# Tuning an antibody Fv against a biotin carboxyl carrier protein

A lone tryptophan marks this site on the biotin carboxyl carrier protein subunit of bacterial acetyl-CoA carboxylase. Nearby lie hydrophobic strand residues and an acidic loop. Every structure and binding effect here is computed, not measured.

Target: MAENINADMAANVWKILVSPGDVVEEDDTLLILEAMKMEIPVTAEDGGKVLEILVAEGESVAPGQPLFSFESE

Starting Fv: VH: EVQLVESGGGLVQPGRSLRLSCAASGFKIRRHIMHWVRQAPGKGLEWVSGISLGLERTDYADSVKGRFTISRDNAKNSLYLQMNSLRAEDTALYYCAKGFFKRKAKATALDYWGQGTLVTVSS VL: DIQMTQSPSSLSASVGDRVTITCRASQSVGNNLNWFQHKPGKAPKLLIYGATYLYSGVPSRFSGSGSGTDFTLTISSLQPEDFATYYCQQSGIYLPDTFGQGTKLEIK

Predicted structure:
Amino acid sequence: MAENINADMAANVWKILVSPGDVVEEDDTLLILEAMKMEIPVTAEDGGKVLEILVAEGESVAPGQPLFSFESE
Amino acid sequence: EVQLVESGGGLVQPGRSLRLSCAASGFKIRRHIMHWVRQAPGKGLEWVSGISLGLERTDYADSVKGRFTISRDNAKNSLYLQMNSLRAEDTALYYCAKGFFKRKAKATALDYWGQGTLVTVSS
Amino acid sequence: DIQMTQSPSSLSASVGDRVTITCRASQSVGNNLNWFQHKPGKAPKLLIYGATYLYSGVPSRFSGSGSGTDFTLTISSLQPEDFATYYCQQSGIYLPDTFGQGTKLEIK
């Protein structure tokens, strides 16, 4: 099942730690958001595969904005 | 299977240097905050150092600041602790530990630890 | 640095007892509080993270409570394998971390 992983809040995309096609484990950090000087890790809830990365480093994102499409195992 | 294997411990004289290594398998070290924690004989656990993912921030316990340096090599999937100007009070079992962040709980912890490598600083 | 103080430093208990260990932070840590079990010759094991969340594979007799500065680890019915030293730890994505001094739980 492919689903999007979305931003929980308004933030800047600080660092993307994965590439399309990467296989990740549960609790891996996929990307780090920055808001109000806080780092906010976006982690995998389950193991799976990153399909597409829908944002770029330095981009501002809104609450609910898709960050990745992701296929969980 | 997640595994962390520390190495590089041994007996050294005060004032000398030692480099600890931690080989990780079953996960990518670049995707986790990583830590060194030690336990001196008869004492409790003491956090020594950590390396963050975001800004590549490192930090140290006050007792080791300026003497110890944490680093990682993502290609080798390994964490290091360079220990300079060693003192008798640095004698301890040194653990490498993997951090994780749980989005639901908004919390971080150290879920996997190695078995430790013993450092003895004695003349 | 944030200081973590555990109480008691040691205790004796019998199999089947309910055991309570407390941890106090020198300033608020929110829910950034973990509990570990440590046996000699073994690596420490995570029991509770985020003050109240049971780590995967940890028996349900372990529970955590509290927030801010005062936290409690409870073992509802002590088992033979639970004799160990227990540590609280404040930990967040911002370093540094700090451990409590430990609580040694011994068989009566």

Numbering is sequential along each chain. Binder residues are marked VH or VL; unmarked residues are the target's. Each mutant is built on the current lead, initially the starting Fv.

## The acidic loop and the strands beside it

Within the binder, VH R31E/G54R/F101W/R103V decreases predicted affinity. No reliable pose emerges. VH Arg31 formed salt bridges with Asp22 and Asp28, and VH Arg103 with Asp8, so losing both and bringing a glutamate toward those acids may be costly.

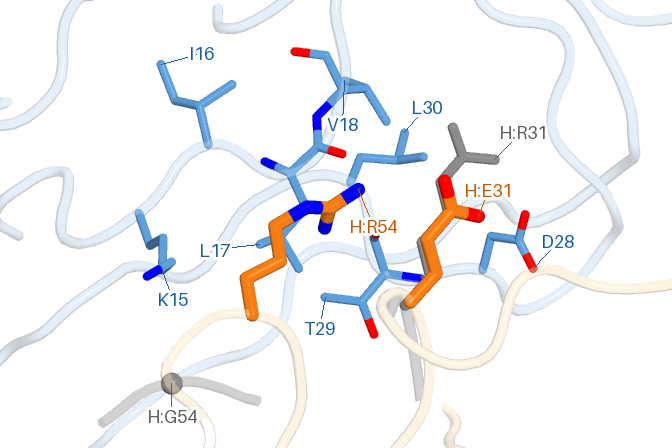
VH R31E/G54R laid onto the earlier pose near Lys15, Leu17 and Asp28, with old side chains gray, new ones orange and target residues blue. The close-ups each come from a single predicted structure, whose polar contacts are dashed; the text follows the consensus of the predictions, so the two can differ.

The binder is altered by VH K28H/K104R and VL Y94S. Its modelled grip stays about the same, and the lead stands. VL Tyr94 packed against Met38 and Glu39 and hydrogen-bonded to the Glu39 backbone. Serine loses all that, while VH Arg104 only grazes Glu45, so the tyrosine looks dispensable in this combination.

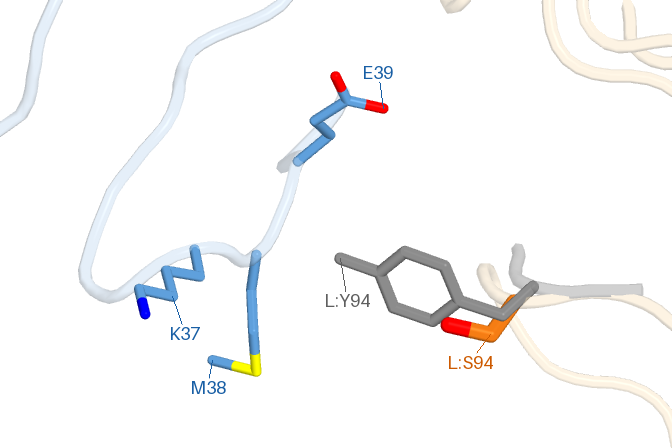
VL Y94S beside Lys37, Met38 and Glu39.

With VH G26K/R31K/F101L and VL Y94F, the binder is expected to bind far less avidly than the current lead. The pose is uncertain. Lysine keeps the charge of VH Arg31 but offers fewer hydrogen bonds, and leucine removes the ring that lay on Pro41 and Thr43. Either could matter.

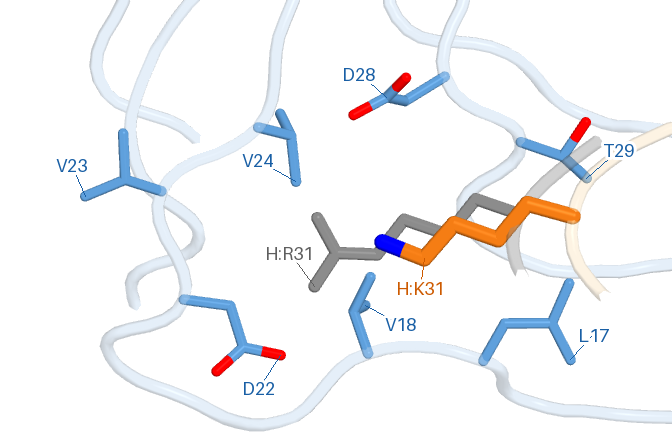
VH R31K near Asp22, Val23 and Asp28.

VH R30K/G54M/R57S with VL I93Q probably leaves the binder holding less tightly. Again there is no trustworthy pose. Serine cannot replace the salt bridge from VH Arg57 to Glu39, and glutamine puts a polar group where VL Ile93 met Glu39 and Pro41.

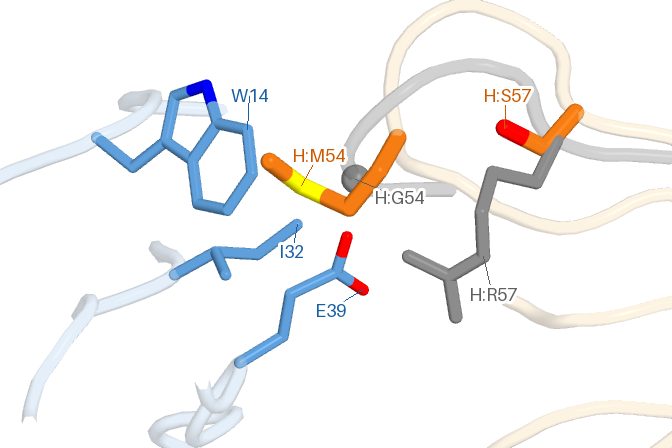
VH G54M/R57S near Trp14, Ile32 and Glu39.

VH K28H/F101Y with VL G92T increases predicted affinity, and all three edits carry forward. VH Tyr101 covers Pro41 and Thr43 as phenylalanine did, though the backbone hydrogen bond to Thr43 drops out. The other two residues make no steady contact, so the contacts do not explain the gain.

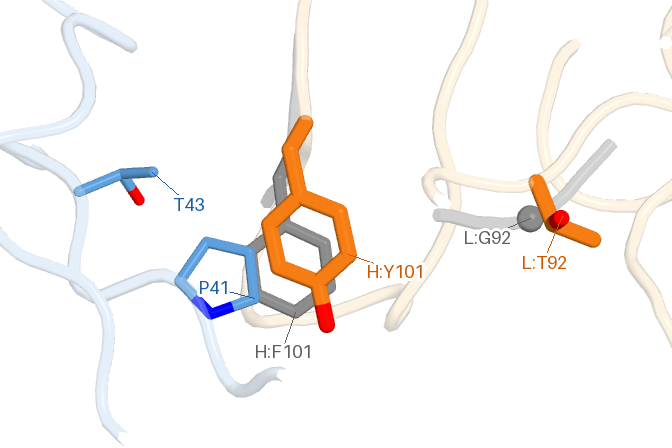
VH F101Y and VL G92T, with Pro41 and Thr43.

The next mutant carries VH G54K/L55M/R103L. Its computed grip loosens. VH Lys54 reaches Trp14 and Glu39, but VH Leu103 gives up arginine's salt bridge to Asp8 and merely brushes Val42. A new bridge from VH Lys104 to Glu45 apparently cannot compensate.

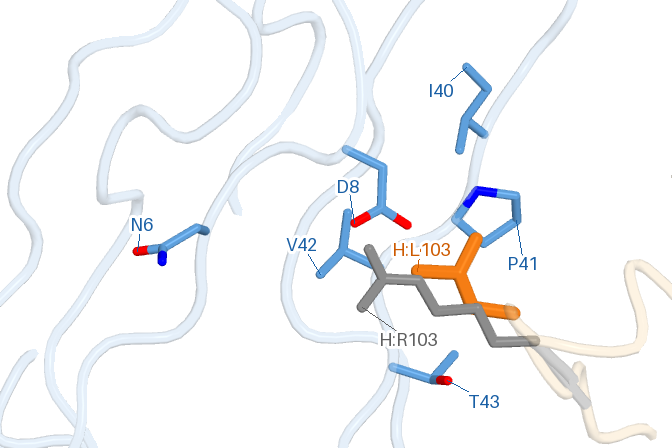
VH R103L near Asp8 and Val42.

The binder with VH L55I/Y101L is predicted to bind far less avidly than the current lead. VH Ile55 hardly reaches Lys15, and VH Leu101 still meets Pro41 and Thr43. Both mutants with this leucine fare badly, suggesting that a flat ring suits the proline better, though neither isolates the edit.

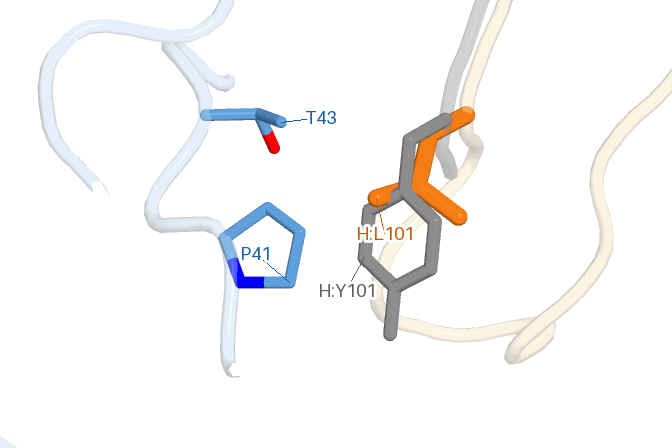
VH Y101L against Pro41 and Thr43.

## Ile32, Trp14 and the Leu17 patch

VH L53F/G54L probably leaves the binder attached less tightly. Yet contacts grow: VH Phe53 adds Leu17 to leucine's Thr29, Ile32 and Pro41, and VH Leu54 settles on Ile32 and Glu39. The extra bulk may strain CDR-H2. VH Asp111 also comes close to Asp27, a like charge.

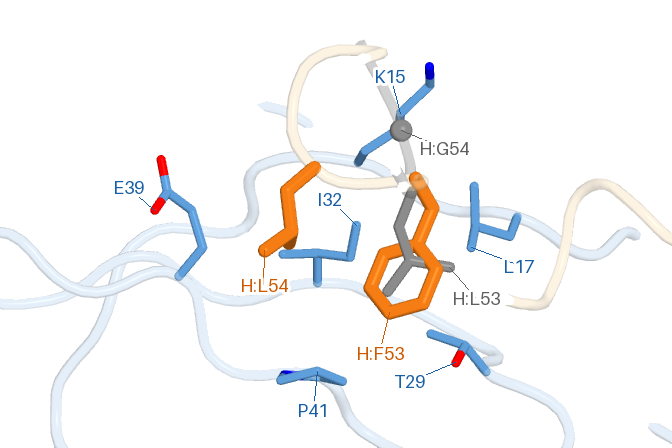
VH L53F/G54L among Leu17, Thr29, Ile32 and Glu39.

Within the binder, VH R31L/E56D raises predicted affinity, giving a new lead. VH Leu31 surrenders the salt bridges to Asp22 and Asp28, keeps the backbone hydrogen bonds to Thr29, and adds Leu17 to its packing on Val18 and Asp28. VH Asp56 makes no steady contact. Hydrophobic fit at VH position 31 may therefore count for more than charge.

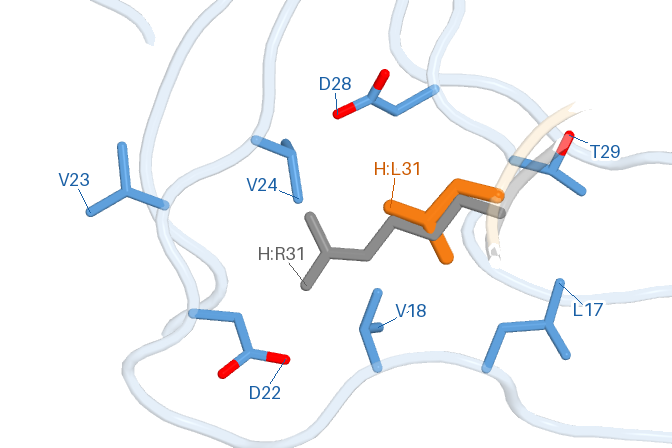
VH R31L beside Leu17, Val18, Asp28 and Thr29.

The binder is altered by VH G54Y/L55Y/R57D and VL Y94F. Its predicted grip loosens greatly. Both new tyrosines touch Trp14, but VH Asp57 loses arginine's bridge to Glu39, and VL Phe94 loses tyrosine's hydrogen bond to that residue's backbone. Reversing the charge facing Glu39 is a plausible culprit.

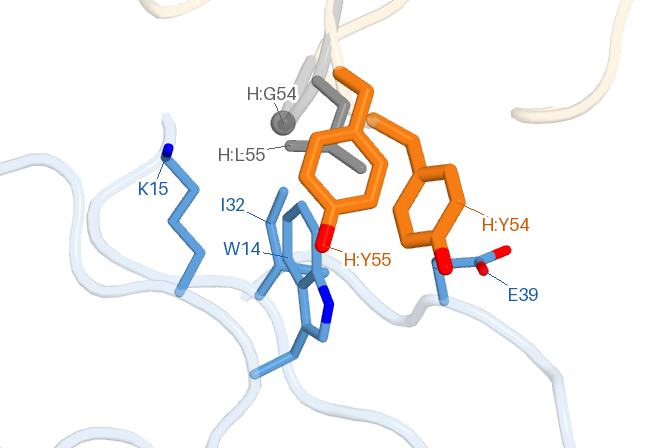
VH G54Y/L55Y near Trp14 and Glu39.

With VH G26R/L31F/L53G/L55P, the modelled binder is far less avid than the current lead. No dependable pose is found. Glycine removes the side chain that covered Thr29 and Ile32, proline restricts CDR-H2, and phenylalanine may be too large beside Leu17 and Val18.

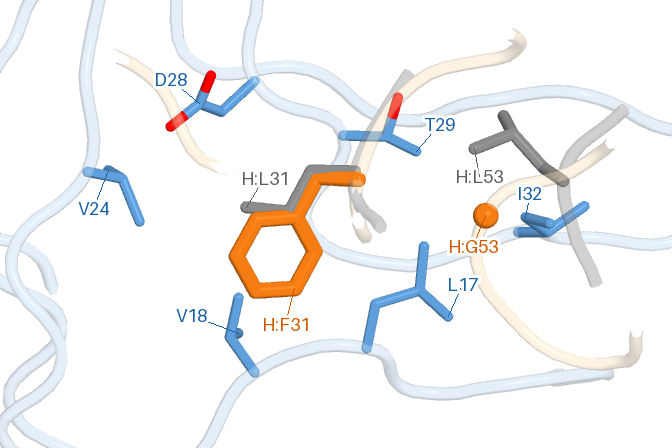
VH L31F/L53G laid onto the earlier pose near Leu17, Val18, Thr29 and Ile32.

VH L55R/R103I with VL I93T probably leaves the binder holding much less tightly. VH Arg55 keeps leucine's Trp14 contact. VH Ile103 retains Val42 but loses the Asp8 salt bridge and the hydrogen bond to the Asn6 backbone, which may be the main cost. VL Thr93 gains a hydrogen bond to the Glu39 backbone as VL Tyr94 loses one.

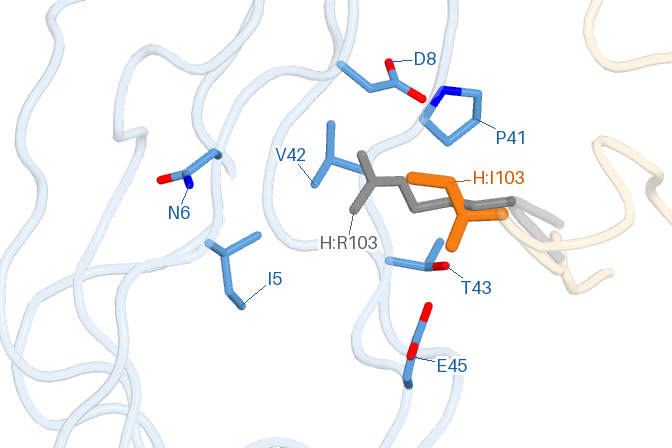
VH R103I near Asn6, Asp8 and Val42.

VH G54V/F100A with VL V29I/Y55R increases predicted affinity, and all four edits join the lead. Where glycine barely reached the target, VH Val54 packs against Trp14 and Lys15, plausibly filling a small gap. VH Ala100 still touches Asp27, and neither VL edit makes steady contact. Elsewhere, VH His28 gains a hydrogen bond to Asp28.

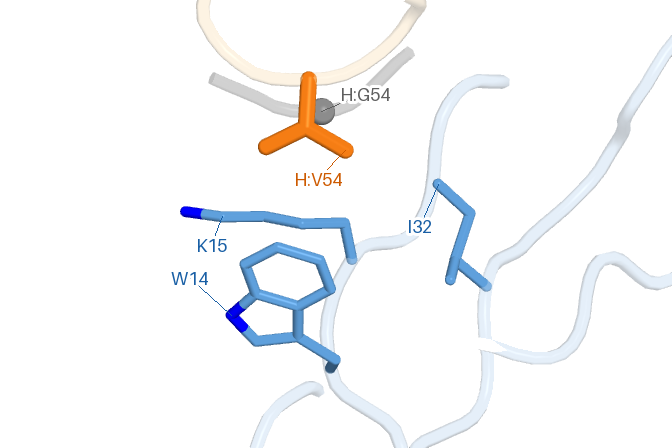
VH G54V beside Trp14, Lys15 and Ile32.

## Where CDR-H1 and CDR-H2 meet the target

The binder next takes VH L31I/R57K. Its computed grip loosens sharply, with no reliable pose, although both swaps are conservative. Isoleucine branches closer to the backbone, which could disturb the hydrogen bonds VH Leu31 made to Thr29. VH Arg57 only grazes Glu39 in the current lead, but lysine's role cannot be separated out.

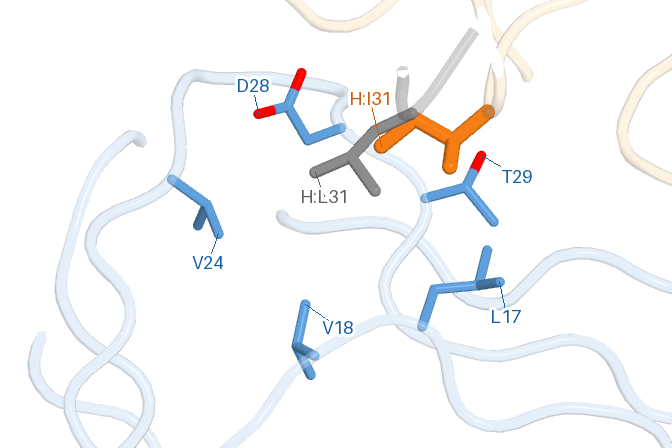
VH L31I near Leu17, Val18 and Thr29.

The binder with VH F27R/H32R/V54D and VL Y94F is expected to bind less avidly than the current lead. Salt bridges appear from VH Arg32 to Asp28, VH Asp54 to Lys15 and VH Lys98 to Glu25. However, VH position 54 leaves Trp14, and hydrogen bonds from VH His28, VH Leu31 and VL position 94 disappear. Exposed charge pairs may not repay those losses.

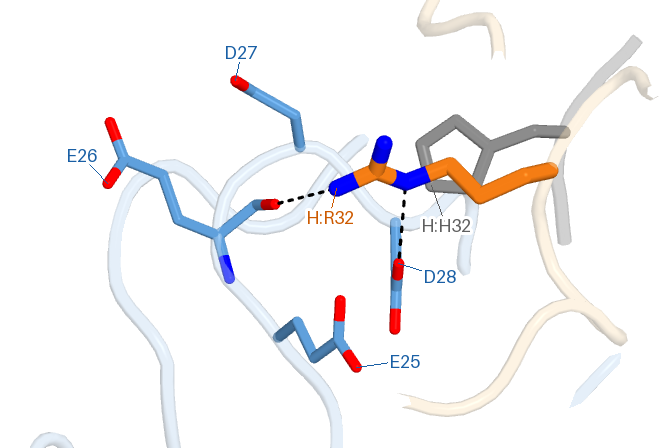
VH H32R beside Glu26, Asp27 and Asp28.

VH I29F/L53I/L55G probably leaves the binder holding more tightly, and it becomes the lead. VH Ile53 keeps leucine's contacts with Thr29 and Ile32, while VH Phe29 and VH Gly55 make no steady contact. VH Asp56 now rests on Trp14, despite nearing the like-charged Glu39. Glycine may let the loop settle differently.

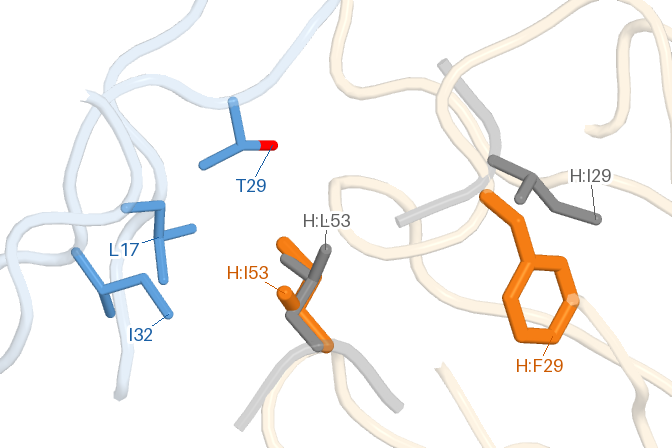
VH L53I/I29F with Leu17, Thr29 and Ile32.

Within the binder, VH G26Y/F27G/D56L greatly decreases predicted affinity. VH Leu56 keeps the Trp14 contact and removes the like-charge pairing, so its contacts do not explain the drop. VH positions 26 and 27 lose only faint contact with Glu25, but moving the glycine and removing the phenylalanine could reshape CDR-H1.

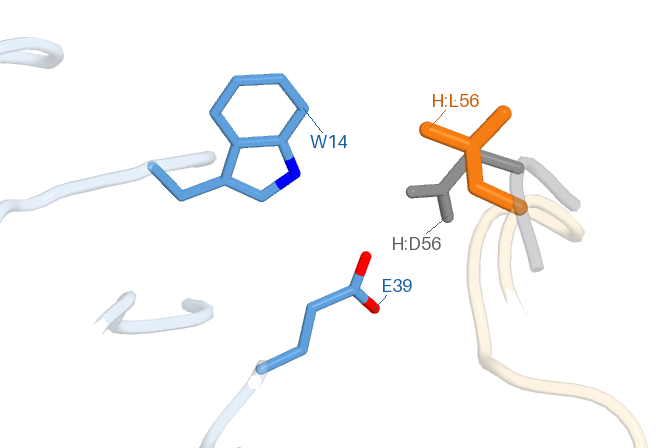
VH D56L near Trp14 and Glu39.

## The whole interface

The best design carries VH K28H/I29F/R31L/L53I/G54V/L55G/E56D/F100A/F101Y and VL V29I/Y55R/G92T. It is predicted to bind far better than the starting Fv, with a confidently modelled interface.

Final Fv: VH: EVQLVESGGGLVQPGRSLRLSCAASGFHFRLHIMHWVRQAPGKGLEWVSGISIVGDRTDYADSVKGRFTISRDNAKNSLYLQMNSLRAEDTALYYCAKGAYKRKAKATALDYWGQGTLVTVSS VL: DIQMTQSPSSLSASVGDRVTITCRASQSIGNNLNWFQHKPGKAPKLLIYGATYLRSGVPSRFSGSGSGTDFTLTISSLQPEDFATYYCQQSTIYLPDTFGQGTKLEIK

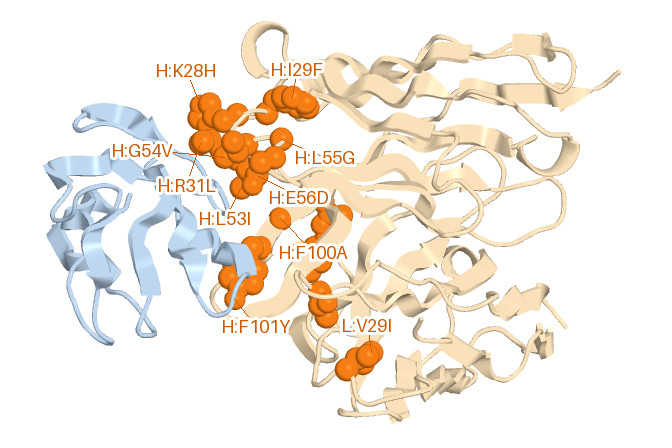
The final complex, with the target pale blue, the binder pale orange and side chains that differ from the start as orange spheres.

Since every mutant combines edits, single-position preferences are inferences. The predictions favor compact hydrophobic side chains at the center: VH Leu31 against Leu17, with its backbone bonded to Thr29, VH Ile53 over Thr29 and Ile32, and VH Val54 against Trp14. Over Pro41 and Thr43, they favor tyrosine or phenylalanine at VH position 101.

Around that core, they favor VH His28 and VH His32 hydrogen-bonding to Asp28, VH Lys102 pairing with Asp27, and VH Arg57 with Glu39. VH Arg103 also seems worth keeping, although it ends up against Glu45 rather than Asp8.

The predictions argue against larger or charged residues at VH position 54, leucine at VH 101, aliphatic replacements for VH Arg103, and even a near match for VH Leu31. Extra contacts or salt bridges alone do not ensure stronger modelled binding.